Mutational analysis of a nanobody designed against a pneumococcal RIO1 family protein

The target was a RIO1 family regulatory kinase/ATPase from Streptococcus pneumoniae, represented by a sequence that may cover only one domain. The site was a helical surface on which charged side chains surrounded aromatic and aliphatic ones, and the binder was a nanobody of 113 residues. All complexes were modelled, and every binding outcome was predicted from them rather than measured.

Target sequence: MKGVPLNRWVTNNFPLYEVVDKTKDYLLRVSKIVEKLIDLTNKFHSENVYHQDLHLGNILVKDEDEISIIDWEQAVFSNDEKVVHKVAASGFRSWRETLPSEIDWYGIRQIAHYLYMPLVTTSDLTYNYVSQTRIEGKKLFESLGYTREHIDYVESLLSYLDSKCPQIENISRKM

Starting nanobody: EVQLVESGGGVVQPGGSLRLSCVASRINFGTTVMAWYRQTPGNQRDWLATIGKFGITAYADSVKGRFTVSRDNAKNTVYLQMNSLRPEDTALYYCRDQNNDYWGQGTLVTVSS

A model of the two together, with the target as the first chain:
């Protein structure tokens, strides 16, 4: 069965105001997808493969929330030298000089934050509004009746991914 | 069939420590999200802690800093280390497979002088 890009998966599955009759499993599904992304990333990094272009469009979601990573044209096969990337998908690439592995972790981190609160633009992710986004996401899920354990586990996954990205700067932006 | 068996409960003085264990059988333990809960008579089960497959953890505010969840995938076991125990920690403690909604039968912890 053919998968759908993760951005379309989010559009189809994110619990808007019409979630009252649903099973409230979105956050459990997000946690599974994020854990699979971490697992896949550890796997290809252990083989000295670095994707370099991770974003929502390059993640396909299949039945049972199985995922595959596509579009490896930017991949590199060494983590020995830092690189500078001047152009990237908005919100998924740091502008700082980083190791190829760090570029991949930044992409995964940005994807995970978007899955948690996809109601903000990718430009907000680029400006590192992640702390404000988490506050708004947590409020939303609490108001929709999601359980504390599901919310707090996804929050811990986000914090874990934040720790994989030490070059991230918090930038305050007035709206 | 999936079984979750808690152990390690007992009687301890305030300020003391206990380590609970939960052994899972007939489950792919390395891919599960495991959690601990507790229940006092007449109340709903309260979530305490969760641990995912990579050792990523989450804690309820009431136990943060005092309780530590860990796992040993080779033994299909999840642990709850409980320190600085208080009389209000007295409860029946359960482990749960959060992904598949399986529960153990519980182990009793009593904190009293």
């Amino acid at each position: 069965m053919k998968g759908v890009p993760l951005n379309r998966w989010v559009t189809n599955n994110f619990p808007l105001y019409e979630v009252v009759d649903k099973t409230k499993d979105y956050l459990l599904r997000v946690s599974k997808i994020v854990e699979k992304l971490i697992d896949l990333t550890n796997k290809f990094h252990s083989e000295n493969v670095y994707h370099q272009d991770l974003h929502l469009g390059n993640i396909l979601v299949k039945d049972e929330d199985e995922i595959s990573i596509i579009d490896w044209e930017q991949a590199v096969f060494s983590n020995d030298e830092k690189v500078v990337h001047k152009v990237a998908a908005s919100g998924f690439r740091s502008w700082r000089e980083t190791l190829p592995s760090e570029i991949d972790w930044y992409g995964i981190r940005q994807i995970a934050h978007y899955l948690y609160m996809p109601l903000v633009t990718t430009s907000d992710l680029t400006y590192n509004y992640v702390s404000q986004t988490r506050i708004e996401g947590k409020k939303l899920f609490e108001s929709l009746g999601y359980t504390r354990e599901h919310i707090d586990y996804v929050e811990s996954l986000l914090s874990y991914l934040d720790s994989k990205c030490p070059q991230i700067e918090n930038i305050s932006r007035k709206m | 069939e999936v079984q979750l068996v808690e152990s390690g409960g007992g009687v301890v003085q305030p300020g003391g420590s206990l380590r609970l264990s939960c052994v899972a059988s007939r489950i792919n333990f390395g891919t599960t999200v495991m959690a601990w809960y507790r229940q006092t008579p007449g109340n709903q089960r309260d979530w305490l802690a969760t641990i995912g497959k990579f050792g990523i953890t989450a804690y309820a505010d009431s136990v943060k800093g005092r309780f530590t969840v860990s796992r040993d995938n080779a033994k299909n076991t999840v642990y709850l280390q409980m320190n600085s125990l208080r009389p209000e920690d007295t409860a029946l403690y359960y482990c749960r497979d959060q992904n598949n909604d399986y529960w153990g039968q519980g182990t009793l912890v009593t904190v009293s002088s």

Residues were numbered sequentially along each chain, without an antibody numbering scheme. In the starting model, the nanobody's CDR1 and CDR2 loops met around target Tyr153, with CDR2 extending to target Ile38 and Tyr160. Framework residues Tyr37 and Trp47 lay against target Glu149, while CDR3 reached target Lys32, Glu149 and His150. Each variant was made from, and compared with, the current lead, initially this starting design.

1. The first variant combined G52A in CDR2 with R96L in CDR3. Gly52 had grazed target Glu35 and Tyr153, and Arg96 had formed a salt bridge with target Glu149. With both mutations present, the hold on the target was predicted to loosen greatly, and neither was kept. The model gave no reliable pose, and the effect of the added methyl group could not be separated from that of the lost charge.

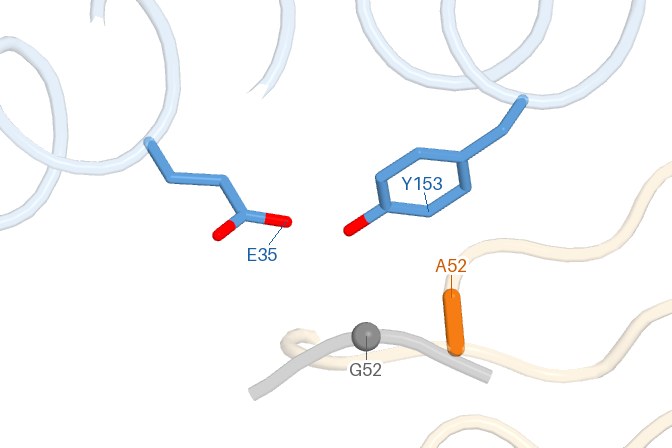
G52A beside target Glu35 and Tyr153, with the old side chain in gray, the new one in orange and target residues in blue. Here and below, any dashes link polar atoms that lie close in one sampled model; only those that persist from model to model count as bonds in the text.

2. N99D placed a negative charge in CDR3, where Asn99 had rested against target Lys32. I judged it a loss for predicted binding, and the current lead stood. Asp99 did form a salt bridge with that lysine, so the contacts did not explain the result; possibly the ion pair failed to repay the cost of desolvating a carboxylate.

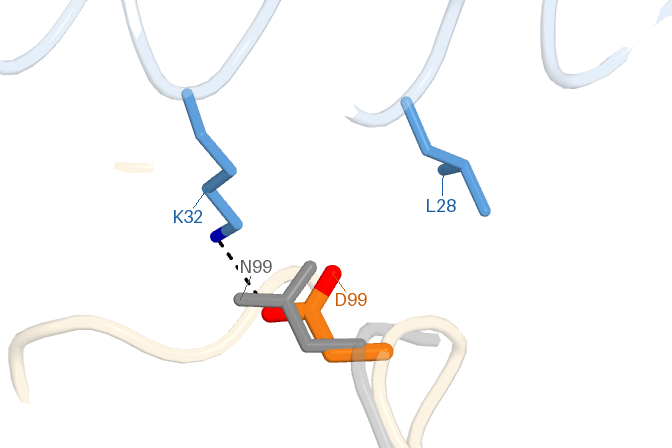
N99D with target Leu28 and Lys32.

3. T50Y introduced an aromatic ring in CDR2, where Thr50 had lain against target Tyr153. On computed evidence, it seemed to hurt binding severely and was set aside. The nanobody could no longer be placed with confidence, suggesting that the space beside the target's tyrosine was too small for a second ring.

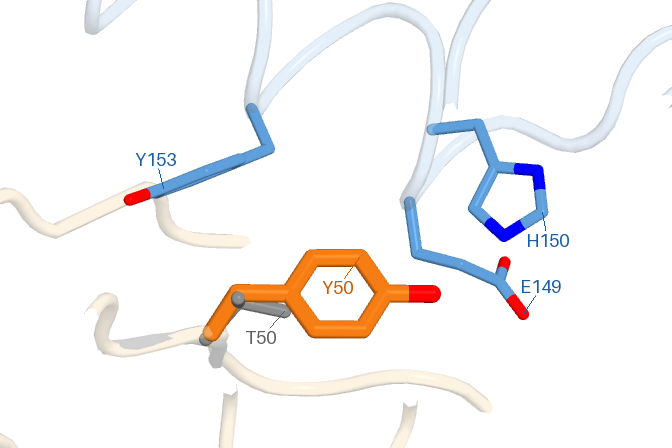
T50Y laid onto the earlier design's pose, with target Glu149, His150 and Tyr153.

4. I56F altered the CDR2 isoleucine that had nestled among target Tyr153, Ser156, Leu157 and Tyr160. With phenylalanine there, the modelled grip weakened sharply, and Ile56 was retained. No dependable pose emerged. Both residues are hydrophobic, so shape was the likelier cause, a flat ring being a poor substitute for a compact, branched chain.

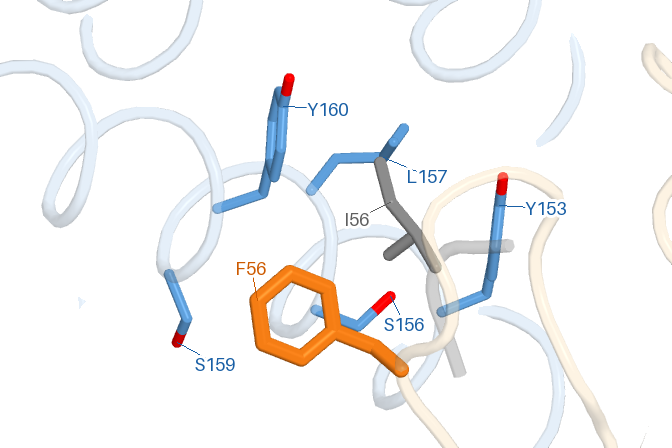
I56F among target Tyr153, Ser156, Leu157 and Tyr160.

5. K53P in CDR2 was paired with Q98W in CDR3. Lys53 had only brushed target Glu35, Asp39 and Tyr153, while Gln98 had leaned on target His150. I counted the pair a gain for predicted binding, and this variant became the current lead. Pro53 sat against target Glu35, and Trp98 covered target Leu28, Glu149, His150 and Tyr153, hydrogen bonding to the glutamate. Target Tyr153 also gained a hydrogen bond with the backbone of binder Gly52 and a contact with binder Ala58. A stiffer loop or the broad indole surface may have helped, but neither mutation could be credited alone.

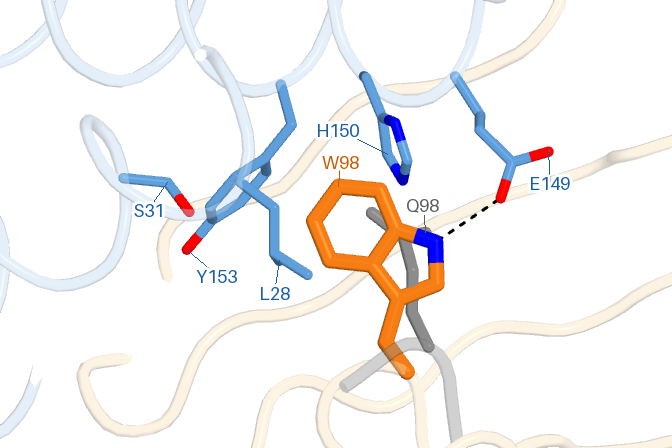
Q98W with target Leu28, Glu149, His150 and Tyr153.

6. A58G removed the CDR2 methyl group that had touched target Asp152 and Tyr153. In the prediction it appeared to harm binding greatly, and it was dropped. The pose became uncertain, perhaps because glycine gave up a close fit against the helix and made the backbone more flexible.

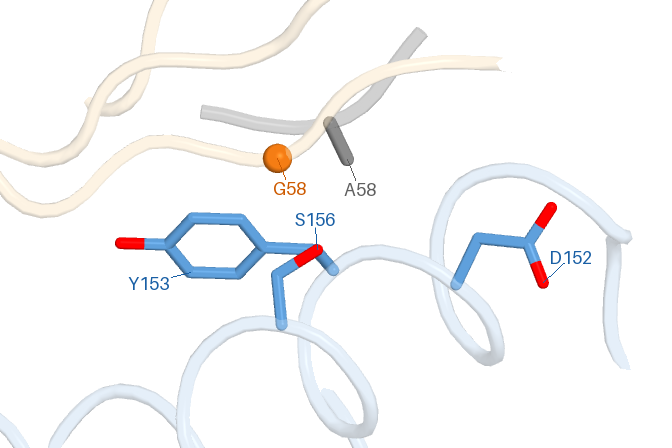
A58G with target Asp152, Tyr153 and Ser156.

7. A58H put an imidazole ring in place of the same alanine, beside target Asp152 and Tyr153. With histidine present, the hold was expected to be far looser, so Ala58 stayed. Again no trustworthy pose was found. Together with the glycine result, this suggested a space that suited a methyl group and little more.

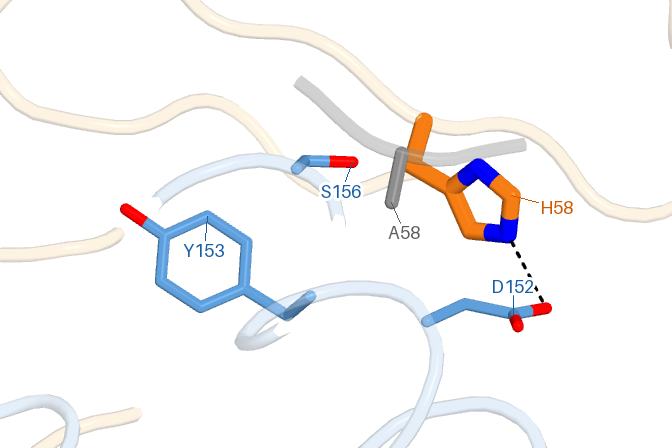
A58H with target Asp152, Tyr153 and Ser156.

8. I56M offered an unbranched side chain to the patch that Ile56 had occupied, formed by target Tyr153, Ser156, Leu157 and Tyr160. I rated it a heavy loss for predicted binding, and it was discarded. The complex could not be modelled reliably. As with phenylalanine, hydrophobicity alone seemed insufficient without the shape of isoleucine.

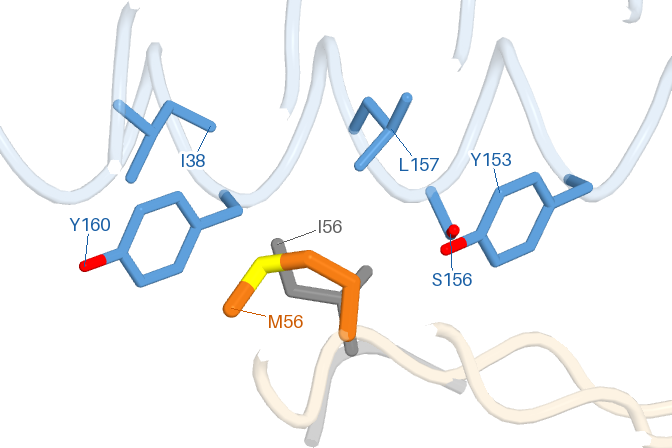
I56M among target Ile38, Tyr153, Ser156, Leu157 and Tyr160.

9. T57L in CDR2 accompanied W98I in CDR3. The backbone of Thr57 had hydrogen bonded to target Ser156, and Trp98 had spanned target Leu28, Glu149, His150 and Tyr153. As modelled, the pair seemed to damage binding badly and was not carried forward. Leu57 preserved the backbone bond, but Ile98 merely skimmed target Leu28 and His150, and the hydrogen bonds from binder positions 98 and 52 disappeared. The thinner interface was a plausible cause, although the share of each mutation was unknown.

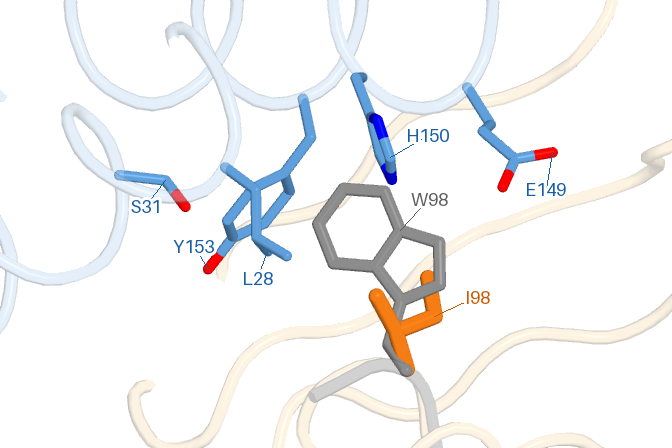
W98I with target Leu28, Glu149, His150 and Tyr153.

10. F54Y added a hydroxyl to the CDR2 ring that, in the current lead, lay on target Glu35 and Asp39. Provided the tyrosine was present, the hold was predicted to tighten, and F54Y joined K53P and Q98W in the current lead. Tyr54 contacted target Ile38, Asp39 and Asn42 and hydrogen bonded to the aspartate. A ring with a polar tip probably suited this partly polar surface better.

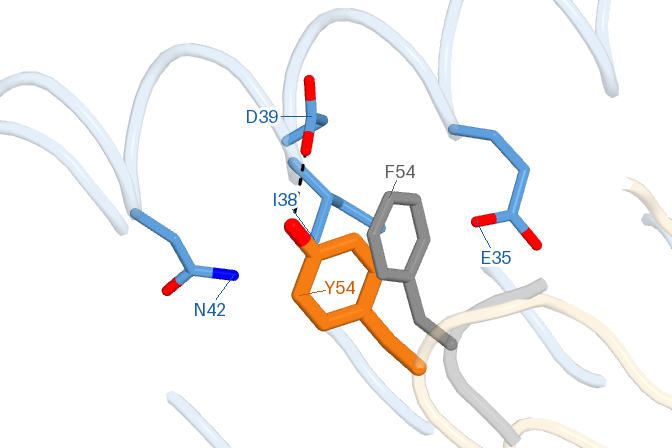
F54Y with target Glu35, Ile38, Asp39 and Asn42.

11. V33P replaced the CDR1 valine that had abutted target Tyr153. I considered it a setback for predicted binding, and it was rejected. Pro33 made no persistent contact, binder Tyr54 parted from target Ile38, and binder Arg96 lost its salt bridge. These scattered changes suggested that proline had altered how the nanobody was seated.

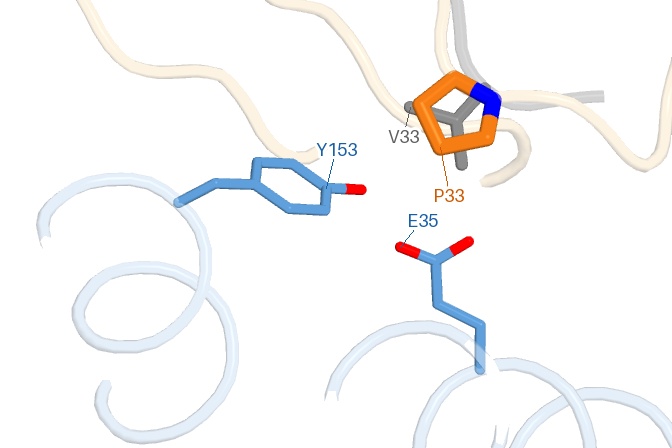
V33P with target Glu35 and Tyr153.

12. R96K kept the positive charge of the CDR3 arginine that had paired with target Glu149. It seemed roughly neutral for computed binding, and the current lead kept Arg96. Lys96 had no lasting contact with the target, which implied that the salt bridge contributed little.

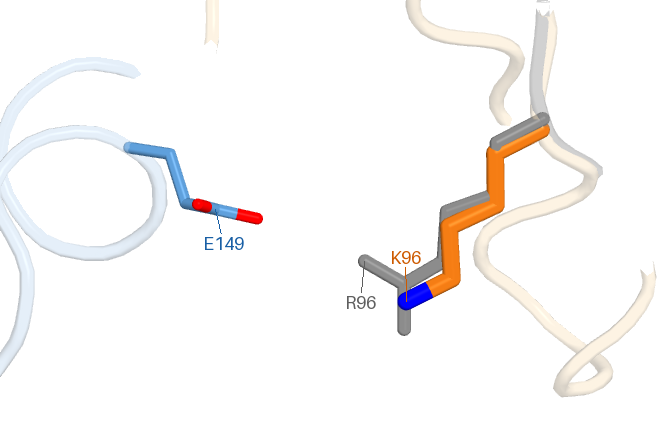
R96K with target Glu149.

13. T50K placed a long, charged side chain where Thr50 of CDR2 had met target Tyr153. With lysine there, the predicted hold slackened greatly, and the threonine remained. No credible pose resulted, despite the nearby negative charge of target Glu149. Lysine, like tyrosine before it, was probably too large for the position.

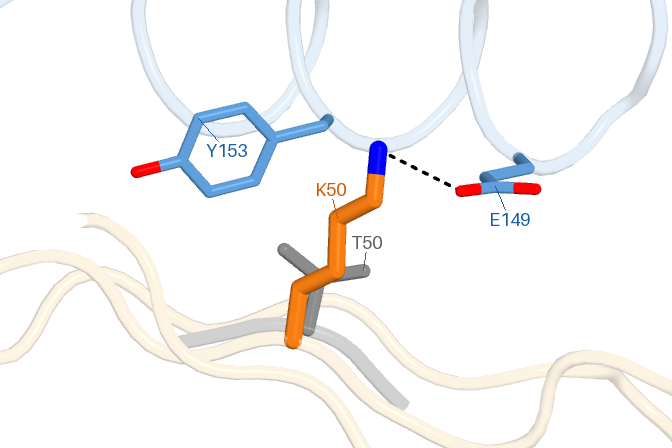
T50K with target Glu149 and Tyr153.

14. W98N exchanged the CDR3 indole, which had covered target Leu28, Glu149, His150 and Tyr153, for a small amide. I called it about neutral for predicted binding, and Trp98 was retained. Asn98 still hydrogen bonded to target Glu149, although the broad packing and the salt bridge from binder Arg96 were gone. Bulk therefore seemed dispensable here, and hydrogen bonding, which the isoleucine side chain could not offer, may have mattered more.

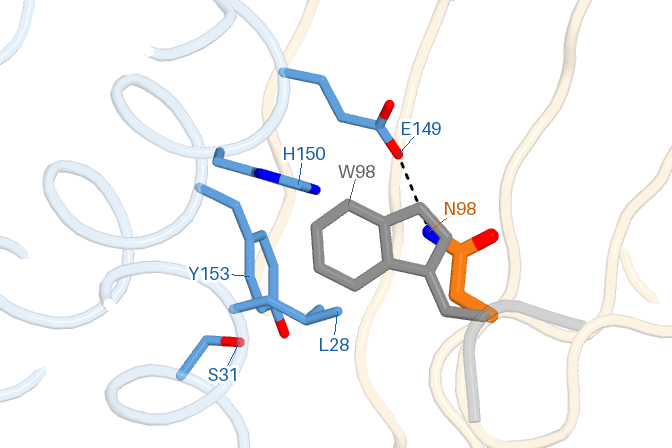
W98N with target Leu28, Glu149, His150 and Tyr153.

15. I51M changed a CDR2 residue that had made only glancing contact with target Tyr153. The mutation appeared to weaken modelled binding and was not adopted. Met51 had no stable contact with the target. So small a change in contacts explained little, though the isoleucine may have supported the loop from within.

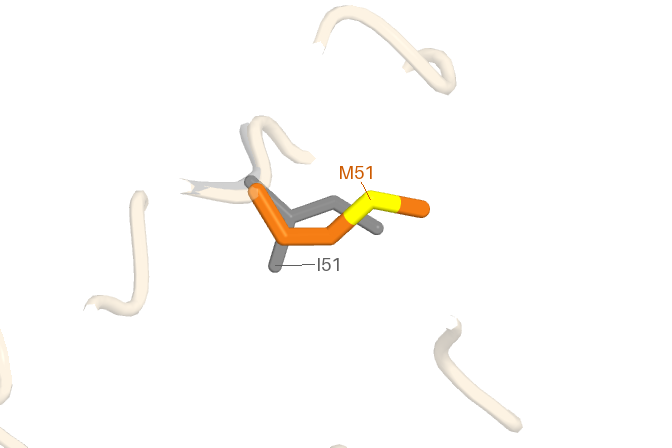
I51M, with no target residue close enough to be drawn.

16. V33I lengthened by one carbon the CDR1 side chain that had rested on target Tyr153. With isoleucine present, the hold was predicted to strengthen, and the variant became the current lead. Ile33 kept that contact and also reached target Ser31, Lys32 and Glu35. Elsewhere in the binder, Trp47 regained contact with target Asp152 and the Ile56 backbone hydrogen bonded to target Tyr153, while Trp98 lost its hydrogen bond to target Glu149. The extra carbon probably filled a gap against the target's helices.

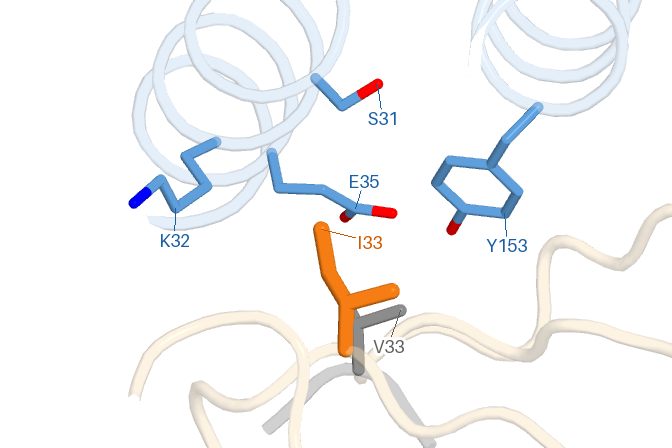
V33I with target Ser31, Lys32, Glu35 and Tyr153.

17. G52Y and I56Y introduced two tyrosines into CDR2. Both original residues had made backbone hydrogen bonds to target Tyr153, and Ile56 had also fitted against that residue and target Ser156, Leu157 and Tyr160. I judged the pair a large loss for predicted binding, and the current lead was unchanged. No reliable pose was obtained. Crowding was a likely cause, but it could not be assigned to either ring alone.

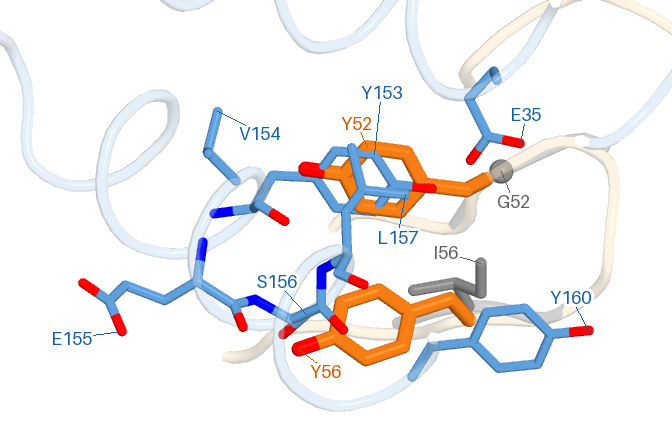
G52Y and I56Y laid onto the earlier design's pose, with target Glu35, Tyr153, Ser156, Leu157 and Tyr160.

The best design overall was variant 16, which carried V33I, K53P, F54Y and Q98W. It was predicted to bind far better than the starting nanobody, and its interface was modelled with confidence.

Final nanobody: EVQLVESGGGVVQPGGSLRLSCVASRINFGTTIMAWYRQTPGNQRDWLATIGPYGITAYADSVKGRFTVSRDNAKNTVYLQMNSLRPEDTALYYCRDWNNDYWGQGTLVTVSS

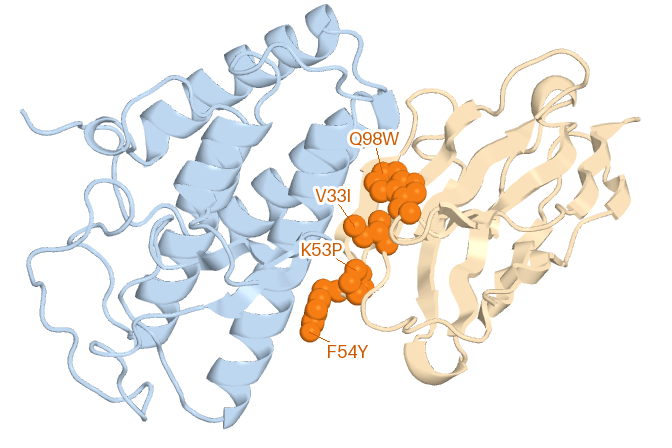
The whole final complex, with the target in pale blue, the binder in pale orange and the side chains that differ from the start as orange spheres.

Taken together, the predictions favored a close fit of compact binder residues around target Tyr153: isoleucine at positions 33 and 56, threonine at 50 and alanine at 58. Backbone hydrogen bonds from Gly52, Ile56 and Thr57 tied CDR2 to the same target helix. At position 54 they favored an aromatic ring able to hydrogen bond to target Asp39. Pro53 and Trp98 were favored as a pair, although asparagine served about as well at 98, as did lysine in place of Arg96. Framework Tyr37 and Trp47 completed the interface around target Glu149 but were never varied.

The predictions disfavored long or bulky side chains at binder position 50, glycine or histidine at 58, and phenylalanine or methionine at 56. Less severely, they disfavored proline at 33, methionine at 51 and aspartate at 99. Replacements of Gly52 and Thr57 fared poorly but were tested only alongside other mutations. On this surface, side chains of matching shape were expected to do more for binding than additional salt bridges.